The target is a bacterial protein annotated as containing a large ribosomal subunit protein bL12 C-terminal domain: MIKIDLSVREAVDLAIYCPAEMREKIVAALESAIDGKEQYHVTITGGMTMNNRISCIKAVRQHTGWGLKEAKDWTDGMVGHWDVYGVWQKGYVNQISVRLKTTEAAENLLRDLKNAGCEGYLS

The starting binder is a nanobody, numbered sequentially rather than by an antibody scheme: QWQLVESGGGLVQAGGSLRLSCTASGFTLKRDFDGWYRQTAGNEREWVALIEYGGGMIYADSVKGRFTISRDNAKNTVYLQMNSLKPEDTAVYYCTAFEDDPEDLADYLYWGQGTPVTVSS

A model of the two together, with the target as the first chain:
């Protein structure tokens, strides 16, 4: 197996001008390489606070379709929780992640959470 | 049709008290979030107090011991009792309400128009 790095332009030219008997193999390899780069996860690493909690919950519900309890519980993994004594404690996790159905939904959720003040990345 | 109306703001001298009310009509307040936020000109909104599902009450450190949030479900109203007021408490106070409709998958996060509070020295 030989690996070749191609620009997008070079990949298009290869698919157009390759011999017909090779075209199906080349197109399949290009499609496989593209699918391997799809990012479906949003990971939040900070900036989720009581000040933006409601905006974050709304954004999560909008892009995941989750119910309010699920969106709240996910967000509160970082914002805070009630301890066994009934006292509110700041969140106990360093990051929280969610998988979206599409890369577009993941991109949109991350944008909305960053606009609310969060820090994070796609993965 | 719903409306979310804050009331009870005004001018008060430092050390005084005010009680803010937030009444929702056209829907029942959800127990998950009943909260108060405040905002001064040129600054982002600041969280003040929250009642969570099950009745737990959380306060920002700057108001702990001075402010009390409460809810009267029969009147569809959330209150913020503000005692020992300081000039830095001067802000427009907003309440929130949350309507969760699991069959619609939409949720409605509502903000009132705000009630101004001015604390003079």
């Amino acid at each position: 197996m030989i690996k070749i790095d191609l620009s997008v332009r070079e990949a298009v030219d290869l698919a157009i001008y390759c011999p017909a008997e090779m075209r199906e193999k080349i197109v399949a390899a290009l499609e496989s390489a593209i699918d391997g780069k799809e990012q479906y996860h949003v990971t939040i690493t900070g900036g989720m606070t009581m000040n933006n909690r409601i905006s974050c919950i709304k954004a999560v519900r909008q892009h995941t379709g989750w119910g309010l309890k699920e969106a709240k519980d996910w967000t509160d993994g970082m914002v805070g929780h009630w301890d066994v004594y009934g006292v509110w404690q700041k969140g106990y996790v360093n990051q929280i992640s969610v998988r979206l159905k599409t890369t577009e939904a993941a991109e949109n959720l991350l944008r909305d959470l960053k606009n609310a003040g969060c820090e994070g990345y796609l993965s | 049709q719903w409306q979310l109306v804050e009331s009870g703001g005004g001018l008060v001298q430092a050390g005084g008290s005010l009680r803010l009310s937030c009444t929702a009509s056209g829907f029942t307040l959800k127990r998950d979030f009943d909260g108060w936020y405040r905002q001064t000109a040129g600054n982002e909104r600041e969280w003040v107090a929250l009642i969570e599902y099950g009745g737990g009450m959380i306060y920002a450190d700057s108001v702990k011991g001075r402010f009390t949030i409460s809810r009267d479900n029969a009147k569809n109203t959330v209150y913020l009792q503000m005692n020992s007021l300081k000039p830095e408490d001067t802000a427009v106070y907003y309440c929130t309400a949350f309507e969760d409709d699991p069959e619609d998958l939409a949720d409605y996060l509502y903000w009132g128009q705000g009630t101004p509070v001015t604390v003079s020295s």

The site combines a helical surface, where the target's nonpolar M50, I54 and L68 lie among basic side chains, with two strand tryptophans, W82 and W88. The binder's framework Y37 and W47 hydrogen-bond to the target's M50 backbone and N51, respectively. Its E52 forms salt bridges with target R53 and K72, while its D100 and D107 both pair with target R61. The structures and binding effects described here, however reasonable, are computed and have not been measured.

Trial 1 changes I to L at position 58 in CDR2, and D to L at 100 and D to W at 107 in CDR3. The calculation strongly disfavors it. Binder I58 lay against both target tryptophans, and the two aspartates paired with R61. The variant has no reliable pose, but leaving that arginine without either acid is a plausible cost.

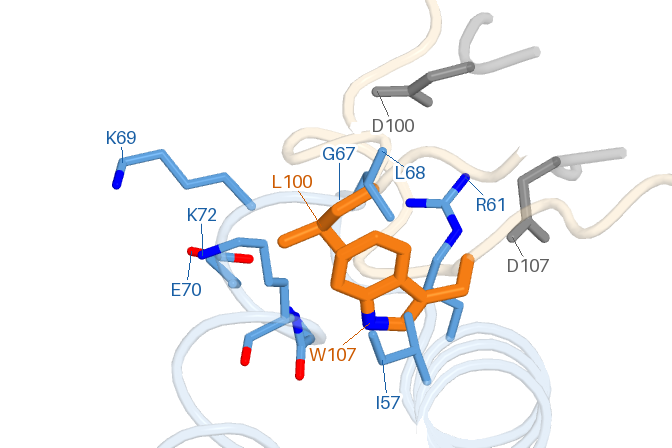
D to W at 107 and D to L at 100, overlaid on the earlier pose near target R61 and L68, with old side chains gray, new ones orange and target residues blue. The close-ups each come from a single predicted structure, whose polar contacts are dashed; the description keeps to bonds found in a majority of the models.

Trial 2, again from the starting design, makes L to W at position 50 and I to W at 58 in CDR2, with T to M at 96 in CDR3. It is predicted to impair binding. Binder L50 rested on target M50, and T96 only grazed I54. Two added indoles may crowd the interface, though the model cannot place this variant with confidence.

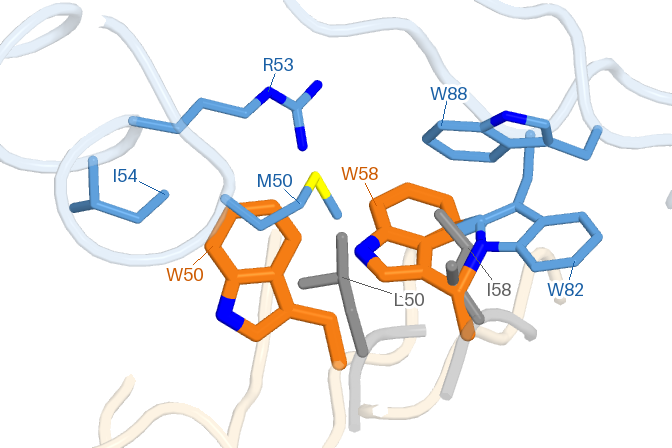
I to W at 58 and L to W at 50, beside target M50, W82 and W88.

Trial 3 combines L to W at position 50, I to Y at 58 and D to E at 107, and is a poorer predicted binder. The charge that faced target R61 is conserved, while the side chains that met M50 and the tryptophans grow again. Without a dependable pose, crowding remains a guess.

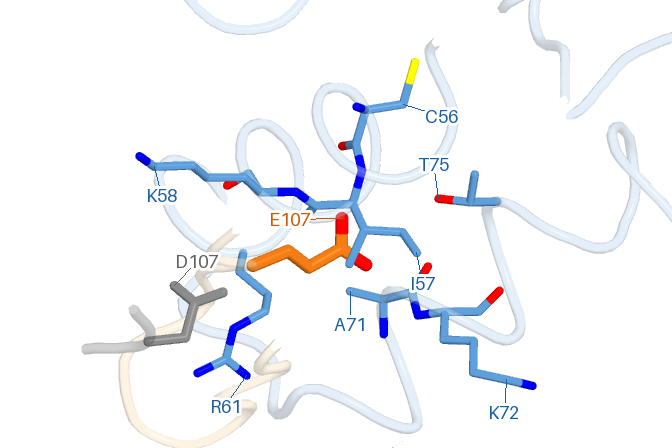
D to E at 107, overlaid on the earlier pose near target K58 and R61.

Trial 4 changes F to E at position 33 in CDR1, with F to L at 98 and D to F at 100 in CDR3. The modelled interaction gets much stronger. Binder F33 lay against target R53, I57, L68 and K72; E33 instead forms a salt bridge with R53 and a hydrogen bond to W82. Binder L98 still meets L68, and position 100 gives up its bridge to R61 to cover L68, K69 and K72.

The pose shifts, bringing binder D107 against target L68 and L50 against W82, while D32 leaves L68 and E52 loses both salt bridges. The acid and the ring seem better placed this way round, since a ring can lie along leucine and the nonpolar stems of lysines, but no single mutation can take the credit. This becomes the template.

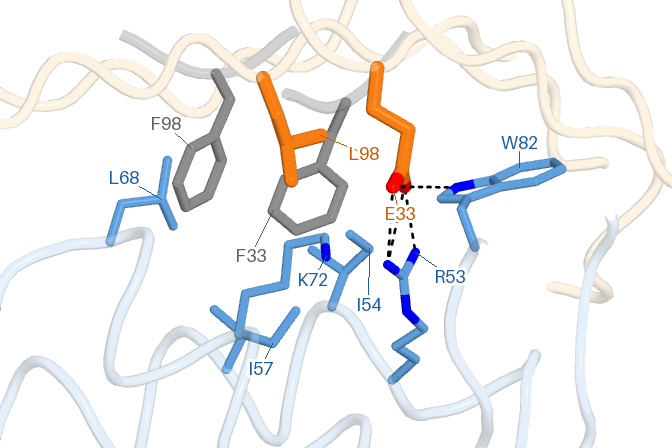
F to E at 33 and F to L at 98, with target R53, L68 and W82.

Trial 5 makes E to R at position 33, G to D at 56 in CDR2 and Y to D at 108 in CDR3. It is expected to reduce affinity sharply. Binder G56 only brushed target W82 and G86, as Y108 did L68. No trustworthy pose emerges, but replacing the acidic partner of target R53 with another arginine could turn attraction into repulsion.

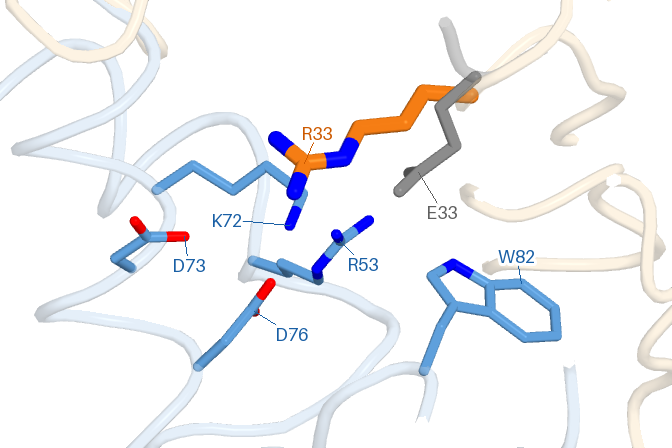
E to R at 33, overlaid on the earlier pose near target R53, K72 and W82.

Trial 6 changes G to N at position 56, with A to R at 106 and L to I at 109 in CDR3, and is favored by the calculation. Binder N56 now rests on target W82 and G86, R106 makes no lasting contact, and I109 keeps leucine's contacts with I54, K58 and L68. Elsewhere, binder Y108 gains a hydrogen bond to R61 and Y37 meets N51, while D107 leaves L68 and L50 leaves W82. Fuller packing at 56 may contribute, and all three mutations enter the template.

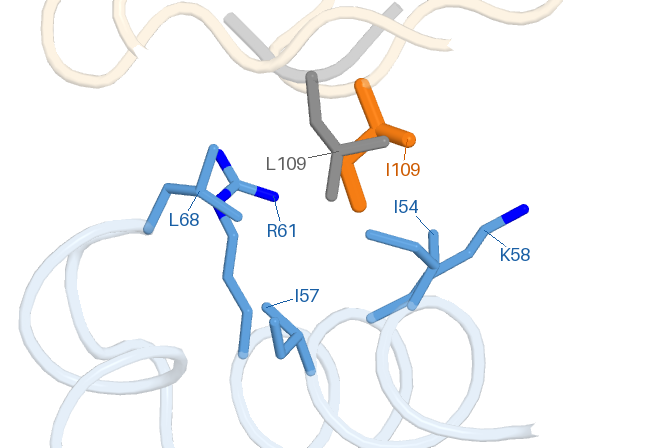
L to I at 109, among target I54, K58 and L68.

Trial 7 makes one mutation, Y to G at position 108, which is predicted to improve binding. The tyrosine's hydrogen bond and most of its packing against target R61 and L68 disappear, and binder I109 leaves I54. In exchange, the backbone of binder D107 hydrogen-bonds to R61. Glycine may let the loop settle more comfortably around the arginine, and it joins the template.

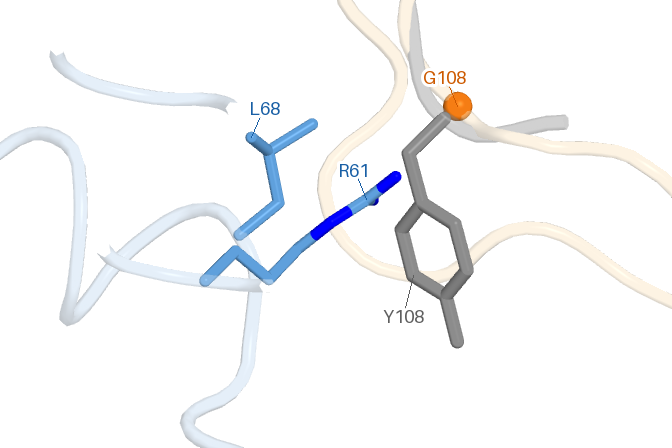
Y to G at 108, next to target R61 and L68.

Trial 8 changes E to D at position 52 and I to A at 58 in CDR2, and D to A at 101 in CDR3. Predicted binding is about the same. Binder D52 still reaches target W82, A58 still meets both tryptophans, and position 101 has no stable contact either way. A new contact between binder L50 and W88 may offset the smaller side chains. The template stays.

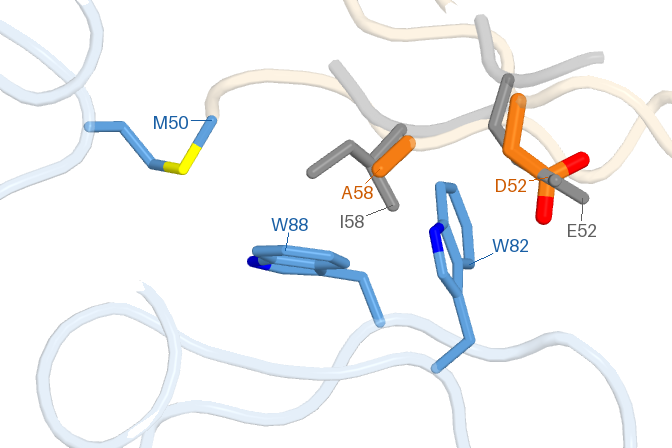
I to A at 58 and E to D at 52, with target M50, W82 and W88.

Trial 9 makes E to D at position 33, E to R at 52 and F to M at 100, and the modelled interaction gets weaker. Binder D33 keeps the bridge to target R53 but sits near the like charge of D76. Binder R52 and M100 retain their predecessors' partners, and N56 gains a hydrogen bond to the G86 backbone, but L98 loses L68. Repulsion and looser packing could both contribute.

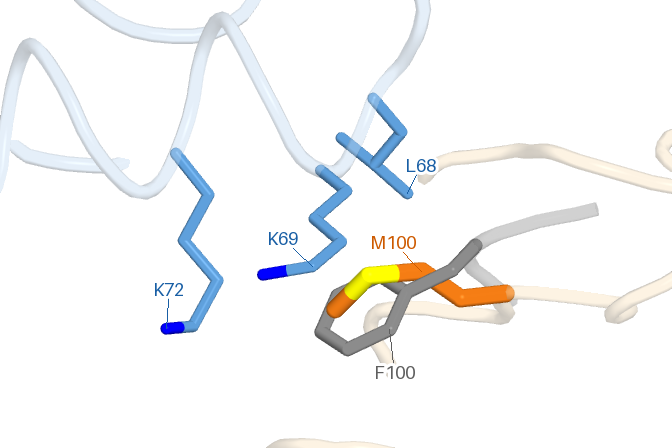
F to M at 100, against target L68, K69 and K72.

Trial 10 changes only E to Y at position 33 and is disfavored by the calculation. Tyrosine lies against target R53, K72 and W82 and hydrogen-bonds to K72, but the salt bridge is gone. Pairing with the charge of R53 appears to be worth more than this broader contact.

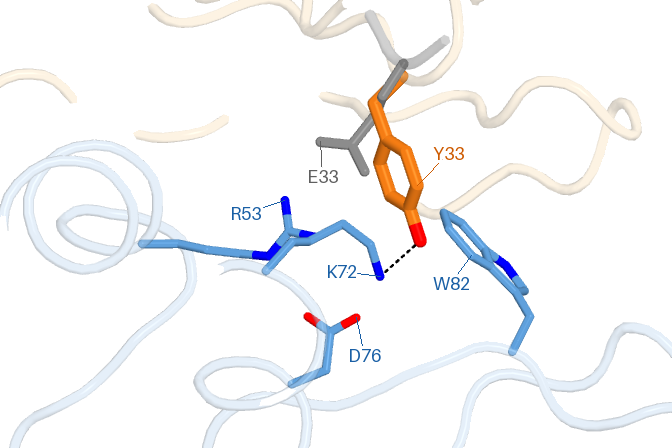
E to Y at 33, among target R53, K72, D76 and W82.

Trial 11 alters CDR2 with L to V at position 50, N to T at 56 and M to Y at 57. It is expected to reduce affinity. Binder V50 scarcely reaches target M50, T56 keeps W82 but loses G86, and Y57 loses methionine's faint touch on W82. Binder E52 also leaves W82, suggesting that the loop as a whole fits less closely.

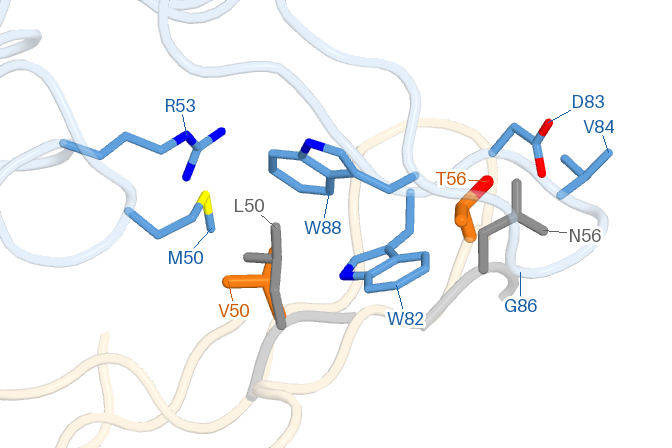
N to T at 56 and L to V at 50, near target M50, W82 and G86.

Trial 12 changes N to G at position 56, I to P at 58 and I to E at 109, giving a much poorer predicted binder. Binder G56 gives up target W82 and G86, and P58 loses W88. Binder E109 trades L68 for I54 and gains a salt bridge to R61, while E44 hydrogen-bonds to N51. These polar gains apparently cannot repay the lost packing, and proline may also strain the backbone.

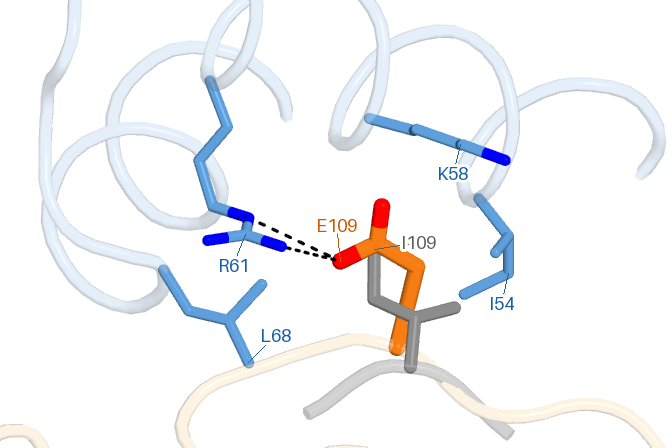
I to E at 109, with target I54, K58, R61 and L68.

Trial 13 makes E to Q at position 33, with E to Q at 99 and G to L at 108 in CDR3. It is predicted to impair binding severely. Binder E99 and G108 made only glancing contacts, whereas E33 paired with target R53. The new pose is uncertain, but losing that charge and the glycine would fit the single-mutation results.

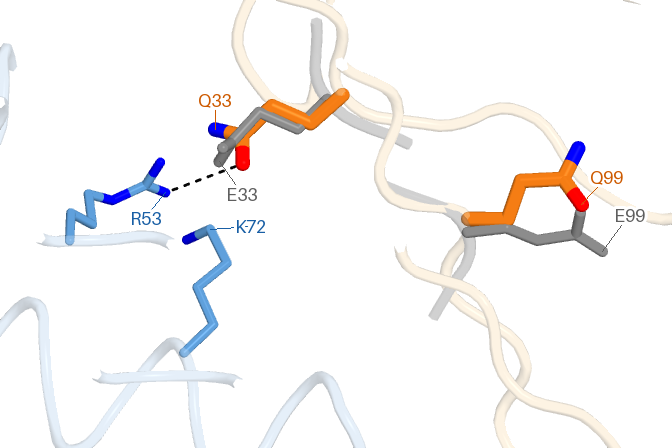
E to Q at both 33 and 99, with target R53 and K72.

Trial 14 changes N to Q at position 56, M to V at 57 and F to Q at 100. The modelled interaction weakens. The two CDR2 positions keep their contacts, but binder Q100 no longer holds target L68, K69 or K72, and L98 also loses L68. Binder D32, E33 and E52 all gain salt bridges to K72, which seem not to replace the nonpolar cover.

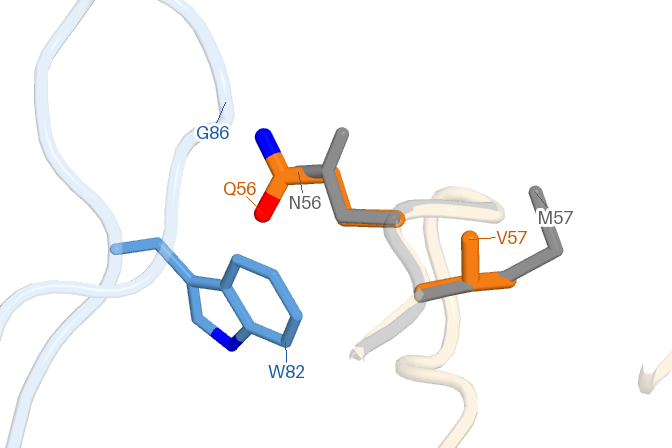
N to Q at 56 and M to V at 57, beside target W82 and G86.

Trial 15 makes L to V at position 29 in CDR1, G to R at 54 in CDR2 and P to A at 102 in CDR3. Expected affinity is essentially unchanged. None of the original residues contacted the target steadily, and binder R54 merely skims W82, so the template is kept.

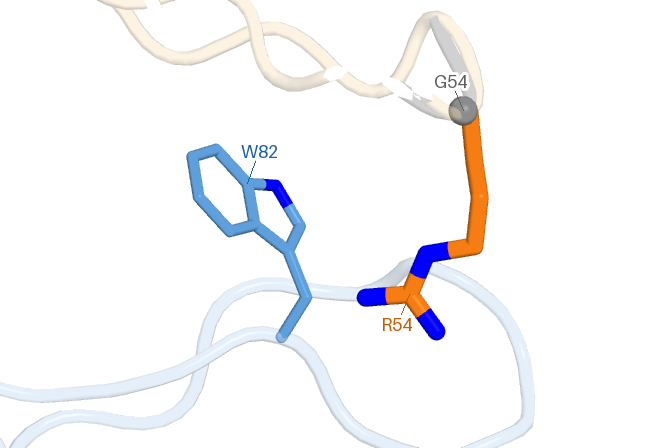
G to R at 54, near target W82.

The best design comes from trial 7 and is a far better predicted binder than the start, with a confidently modelled interface. It carries E33, N56, L98, F100, R106, G108 and I109: QWQLVESGGGLVQAGGSLRLSCTASGFTLKRDEDGWYRQTAGNEREWVALIEYGGNMIYADSVKGRFTISRDNAKNTVYLQMNSLKPEDTAVYYCTALEFDPEDLRDGIYWGQGTPVTVSS

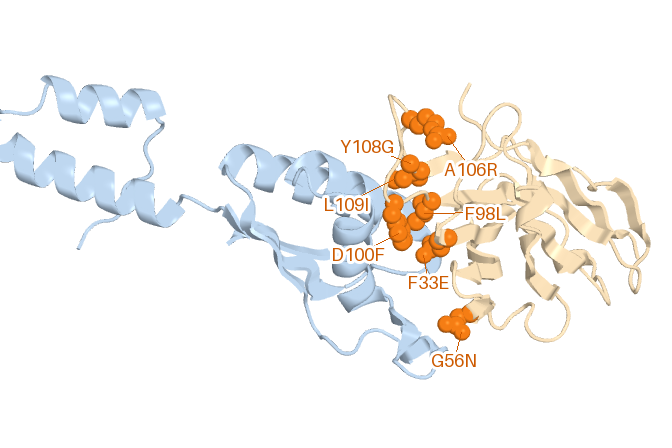
The final complex, with the target pale blue, the binder pale orange and side chains that differ from the start as orange spheres.

The predictions favor a binder that pairs acids with the target's arginines and covers the nonpolar surface between them. Glutamate at binder position 33 meets target R53, and aspartate at 107 meets R61, with glycine preferred over tyrosine at 108. Hydrophobic side chains at 98, 100 and 109 surround target L68, the ring of F100 extending over K69 and K72. Binder Y37, W47 and L50 hold the M50 and N51 region, W111 adds to the cover on I54, and E52, N56 and I58 lie on W82, with smaller side chains tolerated at 52 and 58.

The clearest thing to avoid is losing the acid at 33. On the less direct evidence of combined mutations, the predictions also discourage tryptophan or valine at 50, aromatics or proline at 58, and polar replacements at 100 or 109, even when new salt bridges appear.